# Redesigning a minibinder against a protein-tyrosine-phosphatase

The target is a protein-tyrosine-phosphatase from Anaerolinea thermolimosa.

Target sequence: MRKSILFVCTGNICRSPMAEFIMKHLANHAGMKDELTISSAATSSWEVGEPIHPGTRRVLKKNNIPFDPQKRARQITPQDYQAYDHILVMDEYNLNSMPRSPKIEKLSRYGPPGIPEDIPDPYYTGNFDEVYEYIFASCVGFLKALEKHPKDGGDQ

Starting binder sequence: NNKELFFKVFRALVQAWMKVDSEGIPDLFKEFRRLAKESPENMEEIAKFTIEELKKILEKEKKKRQ

A model of the two together, with the target as the first chain:
């Protein structure tokens, strides 16, 4: 049955749109496009309505990851907490701004041991290429976890 | 250039991990990260060692499928 995944960061212009389109790309290549619903949102309203950050656009293009150029930042809603099976956040700040739920966990939990627990915010660091590598690796790990438990609603 | 080399090896490990479900690849990630952090002056040797270990894992997995 269809699984739903929501990637969340502070502004929904850098990290979570990057994760959204990476995961869509990976799902397509794994033949799982029709099995997954994938979106992204922000914890804050600061960037609502803004396009994907140019740095994120650049690294997605550089790595041949298709994305929707019309995607705009949106804030997570109460309905999203009910609608999504997995809510994957980027860092401790994101996690602490959200209610406690077994659905909500750091994306990096699924990555290999070589990545930081908190995925850096490239809005402040400027290091979009580095963040891309961490998010890509973590999305690979998450997809592998979904393939092991397709009927049980993912890993719990 | 150590940063570029680090991510070239990191990417190779991720690409292999995508294709092969081997417990050895996460263990190799862990060792690679540790060595790169503790001994960055040896990054070229660390990268070479890591790629050779990855090749061994991939060859072992290939043999299991025959």
């Amino acid at each position: 049955m269809r699984k739903s995944i929501l990637f969340v960061c502070t502004g929904n212009i850098c990290r979570s749109p990057m994760a959204e389109f990476i995961m869509k790309h990976l799902a397509n290549h794994a033949g799982m496009k029709d099995e997954l619903t994938i979106s992204s949102a922000a914890t804050s309203s600061w960037e609502v309505g803004e396009p994907i950050h140019p740095g994120t656009r650049r690294v997605l293009k550089k790595n041949n990851i298709p994305f929707d150029p019309q995607k705009r930042a949106r804030q997570i809603t109460p309905q999203d907490y009910q609608a999504y099976d997995h809510i994957l956040v980027m860092d401790e700040y994101n996690l602490n701004s959200m209610p406690r739920s077994p659905k909500i966990e750091k994306l990096s939990r699924y990555g290999p041991p070589g990545i930081p627990e908190d995925i850096p915010d490239p809005y402040y660091t400027g290091n979009f290429d580095e963040v891309y590598e961490y998010i890509f690796a973590s999305c690979v790990g998450f997809l592998k976890a979904l393939e092991k438990h397709p009927k049980d609603g993912g890993d719990q | 250039n150590n940063k570029e080399l680090f991510f070239k090896v990191f990417r190779a490990l991720v690409q292999a991990w995508m294709k092969v479900d081997s417990e050895g690849i996460p263990d190799l990630f862990k060792e690679f990260r540790r060595l790169a952090k503790e001994s960055p002056e040896n990054m070229e040797e660390i990268a070479k060692f890591t790629i050779e270990e990855l090749k061994k894992i991939l060859e072992k997995e290939k043999k299991k499928r025959q």

All structures and binding effects here are computed rather than measured, so they may be mistaken.

## Step 1: Phe10Met + Asp21Asn

In the starting design, our first template, binder Phe10 sits in helix 1 against target Ile115, Glu133 and Ala137, while Asp21, in a loop, grazes target Lys144 and Lys148. Replacing both is predicted to impair binding severely. Met10 reaches Glu133 and Tyr134 but leaves Ile115 and Ala137, and Asn21 hydrogen-bonds to Lys144. Losing either the ring's packing or the negative charge near the lysines could be responsible.

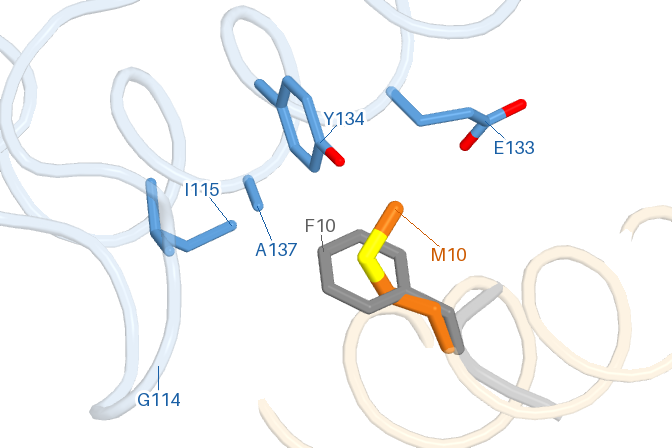
Phe10Met near target Ile115, Glu133, Tyr134 and Ala137, with the old side chain gray, the new one orange and target residues blue. In every panel, a dashed line is a polar contact in that particular model; only those that persist from model to model count as bonds in the text.

## Step 2: Trp17Leu + Pro26Tyr

Binder Trp17, in helix 1, lies against target Pro112, Val140, Gly141 and Lys144, and makes a backbone hydrogen bond with that lysine. Pro26, in helix 2, rests on target Pro113. The variant is a much poorer predicted binder, with no reliable placement on the target. Leucine probably cannot cover the indole's footprint, though the bulky tyrosine may also contribute.

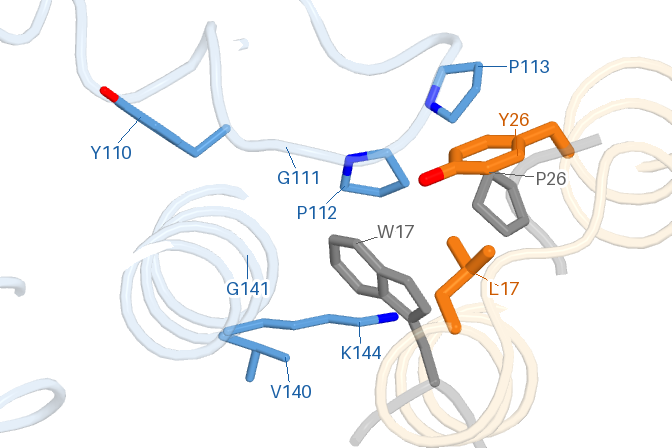
Trp17Leu + Pro26Tyr, with target Pro112, Pro113, Val140, Gly141 and Lys144.

## Step 3: Phe7Arg

Phe7, in binder helix 1, lies across target Glu130, Glu133 and Tyr134. Arginine here is predicted to impair binding sharply. It contacts target Asp129 and Glu133, giving up Glu130 and Tyr134. Although the patch is acidic, it seems to favor a flat ring over the side-chain carbons to a flexible positive charge.

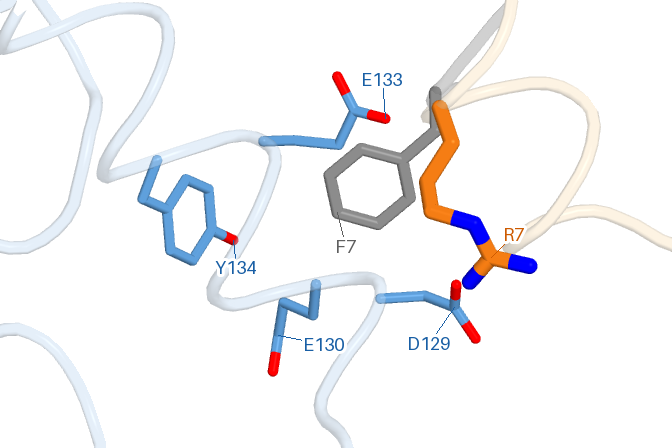
Phe7Arg beside target Asp129, Glu130, Glu133 and Tyr134.

## Step 4: Pro26Leu

Binder Pro26, which touches target Pro113, is now replaced alone. Leucine is predicted to improve binding, and this design becomes the template. Leu26 meets target Pro112, and binder Phe29 adds a contact with Pro113, although binder Arg33 loses its hydrogen bond to the backbone of target Gly114. Better nonpolar coverage of the proline rings plausibly outweighs that loss, and leucine may also suit the helix.

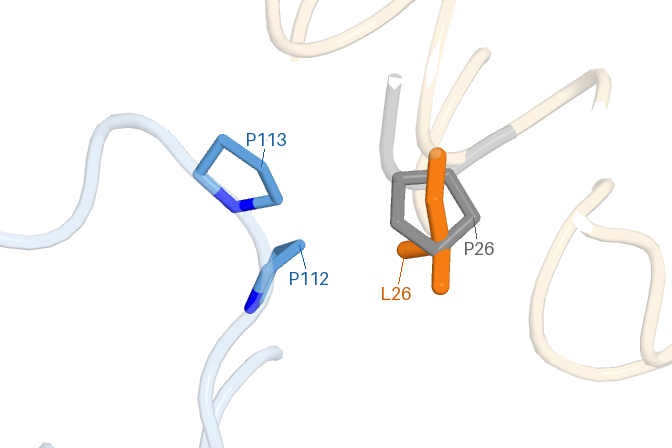
Pro26Leu beside target Pro112 and Pro113.

## Step 5: Phe7Arg + Phe10Val

Binder Phe7 covers target Glu130, Glu133 and Tyr134, and Phe10 covers Ile115, Glu133 and Ala137. Without these rings the design is a far poorer predicted binder, and its docking is uncertain. Phe7Arg was already very costly alone, so we cannot tell how much the small valine adds.

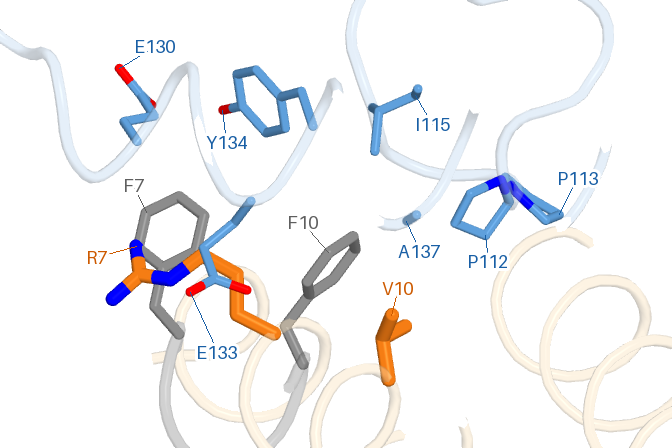
Phe7Arg + Phe10Val, with target Ile115, Glu130, Glu133, Tyr134 and Ala137.

## Step 6: Phe29Trp

Phe29, in binder helix 2, presses against target Pro112 and Pro113. Enlarging it to tryptophan is predicted to impair binding greatly. Yet Trp29 keeps both prolines and hydrogen-bonds to the Pro113 backbone. Elsewhere, binder Phe10 gains target Tyr134, while binder Asp21 loses the salt bridge it makes with target Lys144 in the template. The local contacts do not explain the drop; perhaps the larger ring shifts the whole binder.

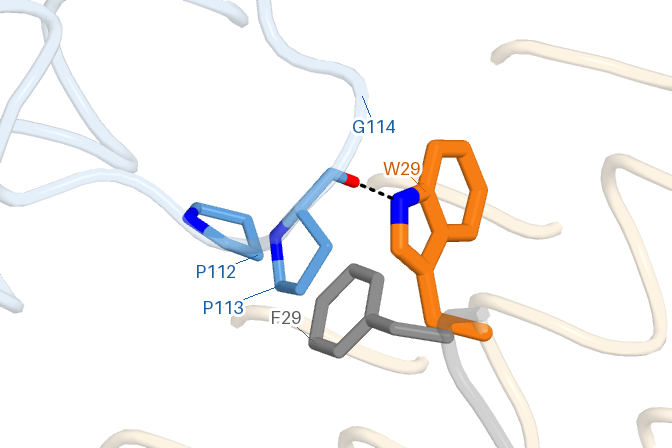
Phe29Trp against target Pro112, Pro113 and Gly114.

## Step 7: Arg11Asn

From helix 1, binder Arg11 forms a salt bridge with target Glu133 and a hydrogen bond with target Asn63. The asparagine variant is a poorer predicted binder. Asn11 still hydrogen-bonds to Glu133, but apparently lacks the charge and reach to do all that arginine does.

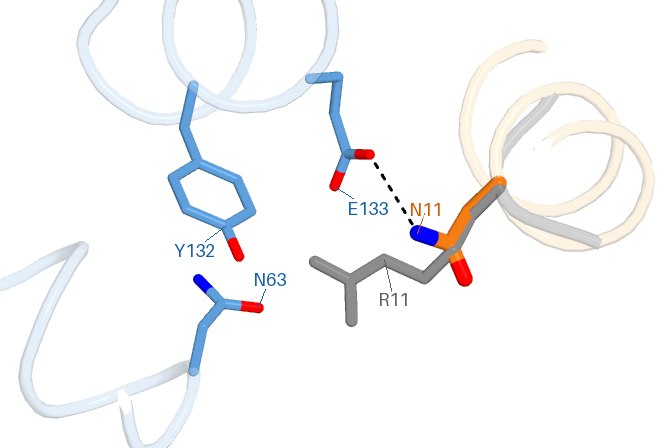
Arg11Asn near target Asn63, Tyr132 and Glu133.

## Step 8: Gly24Glu + Lys60Glu

Neither Gly24, in binder helix 2, nor Lys60, in helix 3, touches the target consistently. Predicted binding is essentially unchanged, and the template stays. Both glutamates also remain clear of the target, which probably explains why the added negative charge matters so little.

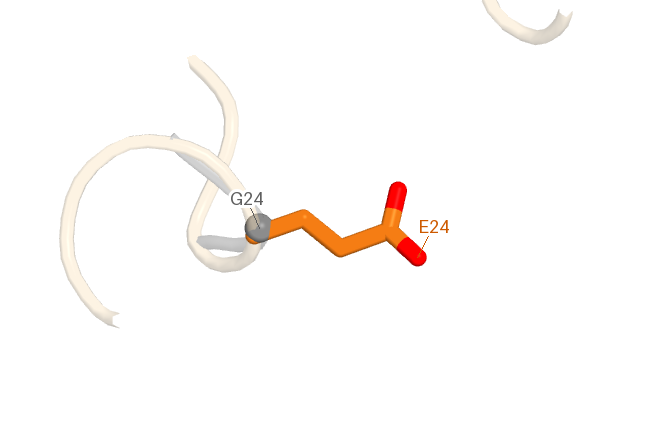
Gly24Glu, with no target residue near enough to draw.

## Step 9: Arg11Ile

Binder Arg11, the partner of target Asn63 and Glu133, now becomes isoleucine. This is predicted to impair binding heavily, and no dependable bound arrangement emerges. Isoleucine offers neither charge nor side-chain hydrogen bonds, which may be why it fares worse than asparagine at this polar site.

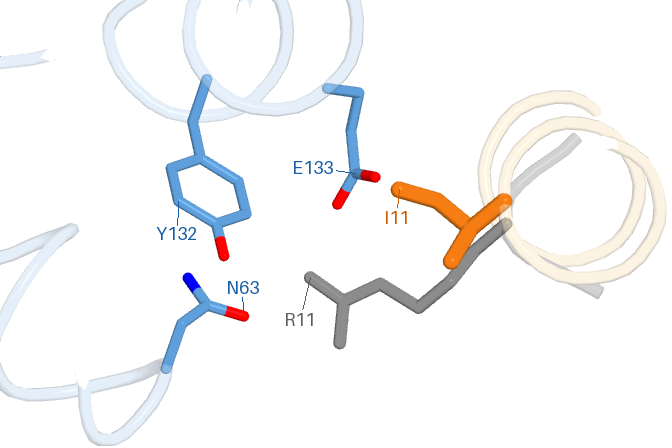
Arg11Ile laid onto the template's pose, near target Asn63, Tyr132 and Glu133.

## Step 10: Lys3Glu + Phe29Tyr

Lys3, early in binder helix 1, forms a salt bridge with target Glu130, while Phe29 rests on target Pro112 and Pro113. The result is a much poorer predicted binder whose position on the target is unresolved. Glu3 would be expected to repel Glu130, and the tyrosine hydroxyl may crowd the proline loop. Their effects cannot be separated here.

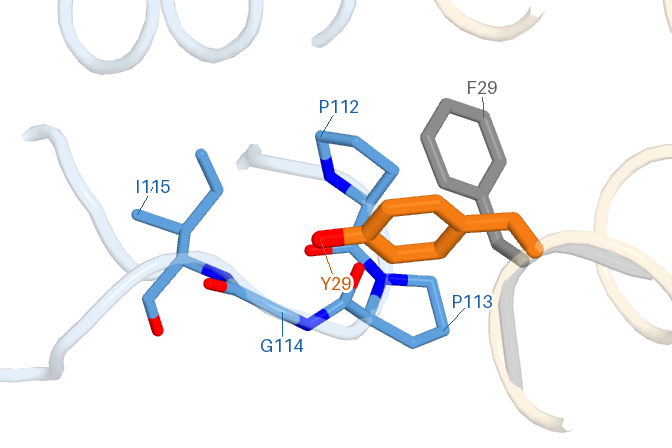
Phe29Tyr laid onto the template's pose, beside target Pro112, Pro113, Gly114 and Ile115.

## Step 11: Lys30Arg + Arg33His

Along binder helix 2, Lys30 touches target Pro113 and Arg33 touches target Gly114. Together the replacements are predicted to improve binding, and both enter the template. Arg30 stays on Pro113, while His33 keeps Gly114 and hydrogen-bonds to the Pro113 backbone. Binder Leu26 also gains contact with Pro113. A loop of prolines and glycines offers polar partners only through its backbone, so the histidine's bond is an attractive explanation, but neither replacement is tested alone.

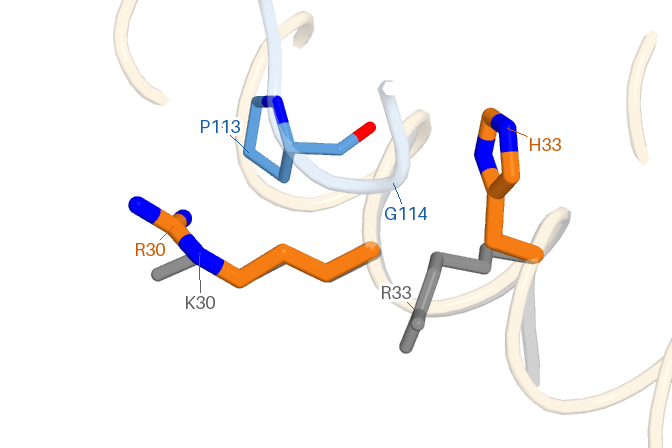
Lys30Arg + Arg33His beside target Pro113 and Gly114.

## Step 12: Asp21Phe

In the current template, binder Asp21 forms salt bridges with target Lys144 and Lys148. Phenylalanine makes this a far poorer predicted binder. The ring only brushes Lys144, and binder Leu26 loses its contact with target Pro113. The lysines probably need an acidic partner, a reading consistent with the Asn21 variant in step 1.

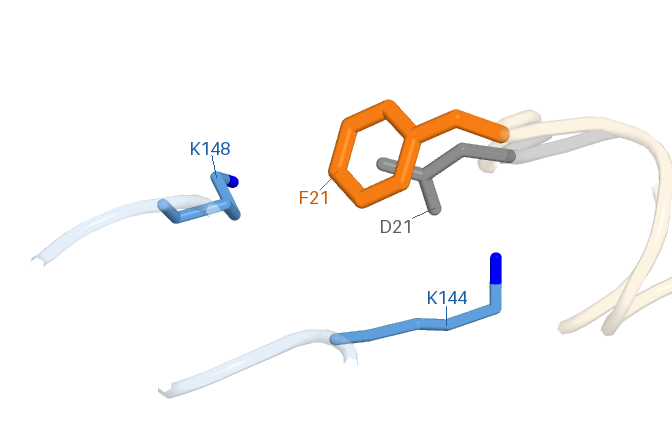
Asp21Phe near target Lys144 and Lys148.

## Step 13: Lys60Glu

Lys60, in binder helix 3, has no lasting contact with the target. Reversing its charge alone leaves predicted binding about where it was. Glu60 finds no partner either, in agreement with step 8, and is not kept.

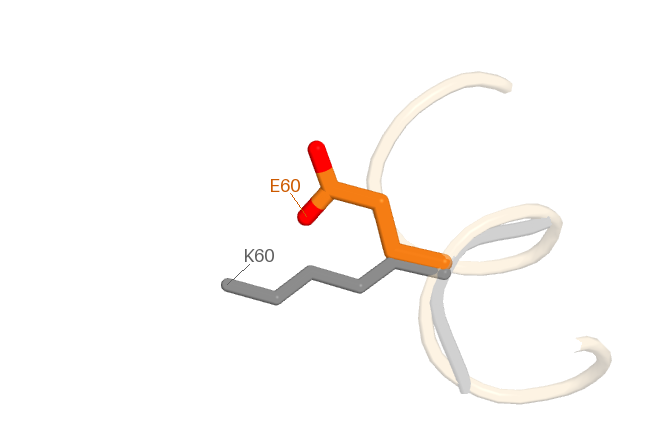
Lys60Glu, with no target residue within drawing range.

## Step 14: Asn1Ser

Asn1, at the binder's amino terminus, does not engage the target steadily. The serine variant is a comparable predicted binder, so the template stands. Ser1 is equally uninvolved, as one might expect of a small polar residue at a chain end.

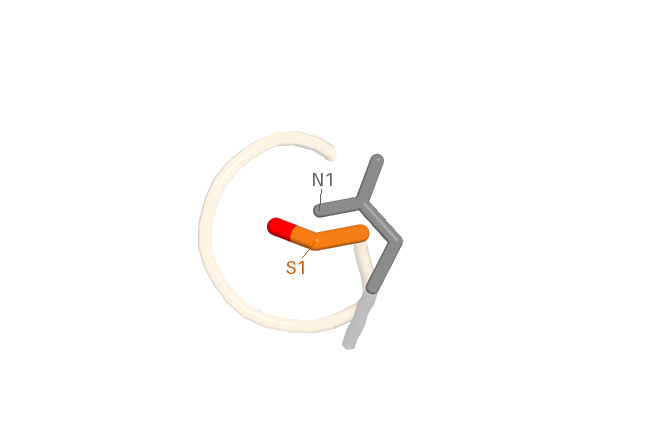
Asn1Ser, with no target residue close enough to show.

## Step 15: Lys8Ala + Ser39Lys

Binder Lys8, in helix 1, and Ser39, in a loop, make no persistent target contacts. Replacing them has little predicted effect, and neither change is retained. Ala8 and Lys39 also stay off the target. Position 8 adjoins Phe7 but presumably points away as the helix turns.

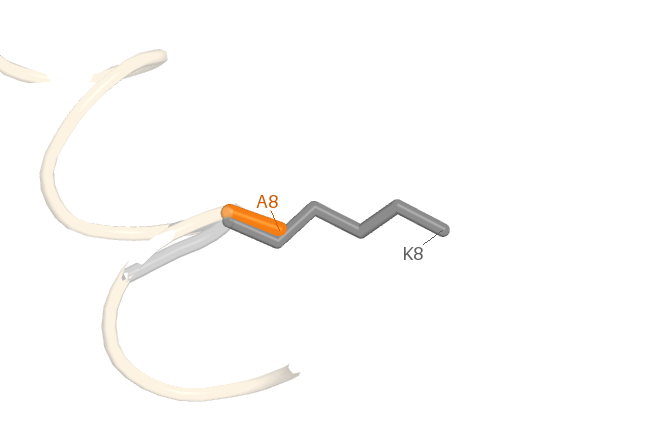
Lys8Ala, with no target residue near enough to appear.

## Step 16: Phe6Tyr

Phe6, in binder helix 1, makes no regular contact with the target. Adding a hydroxyl is predicted to leave binding much the same. Tyr6 just reaches target Gly114, apparently too lightly to matter, and the template keeps phenylalanine.

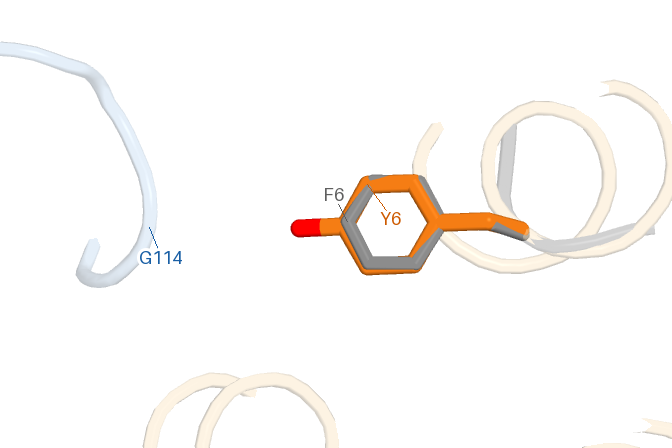
Phe6Tyr near target Gly114.

## Step 17: Trp17Glu + Met18Gln

Binder Trp17 spans target Pro112, Val140, Gly141 and Lys144, and its neighbor Met18 lies on target Phe136 and Val140. Making both polar is predicted to impair binding drastically, leaving no trustworthy model of the complex. This largely hydrophobic patch would probably repay little of the cost of stripping water from glutamate and glutamine, although we cannot apportion the damage.

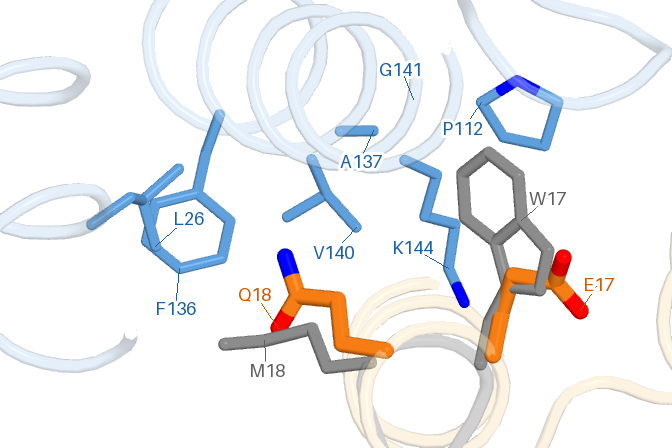
Trp17Glu + Met18Gln laid onto the template's pose, with target Pro112, Phe136, Val140, Gly141 and Lys144.

## The resulting design

The best design is the template from step 11, carrying Pro26Leu + Lys30Arg + Arg33His. It is a far better predicted binder than the start, and its interface is modelled with confidence.

Final binder sequence: NNKELFFKVFRALVQAWMKVDSEGILDLFREFHRLAKESPENMEEIAKFTIEELKKILEKEKKKRQ

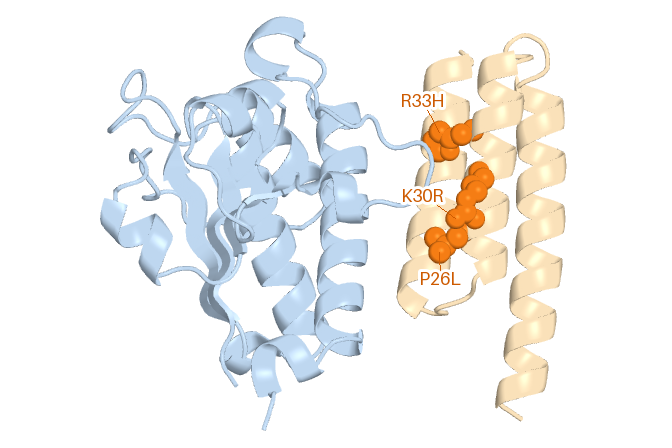
The final complex, with the target pale blue, the binder pale orange and side chains that differ from the start as orange spheres.

## What this target wants

The predictions favor a hydrophobic face on binder helix 1, with Phe7 and Phe10 over the target surface around Glu133 and Tyr134, and Val14, Trp17 and Met18 along target Phe136, Ala137 and Val140. The evidence is clearest for Phe7, since positions 10, 17 and 18 change only alongside others and Val14 is untested.

Around that face, they favor complementary charges: binder Arg11 for target Glu133 and Asn63, binder Asp21 for target Lys144 and Lys148, and, less certainly, binder Lys3 for target Glu130.

Both predicted gains come from binder helix 2, against the target loop from Pro112 to Gly114. The favored arrangement is nonpolar Leu26 and Phe29 on the prolines, with Arg30 alongside and His33 bonding to the backbone.

The models argue against trading the interface rings for smaller or charged side chains, enlarging Phe29, or removing the paired charges. Replacements tried at binder positions 1, 6, 8, 24, 39 and 60, at or beyond the edge of the interface, make little predicted difference.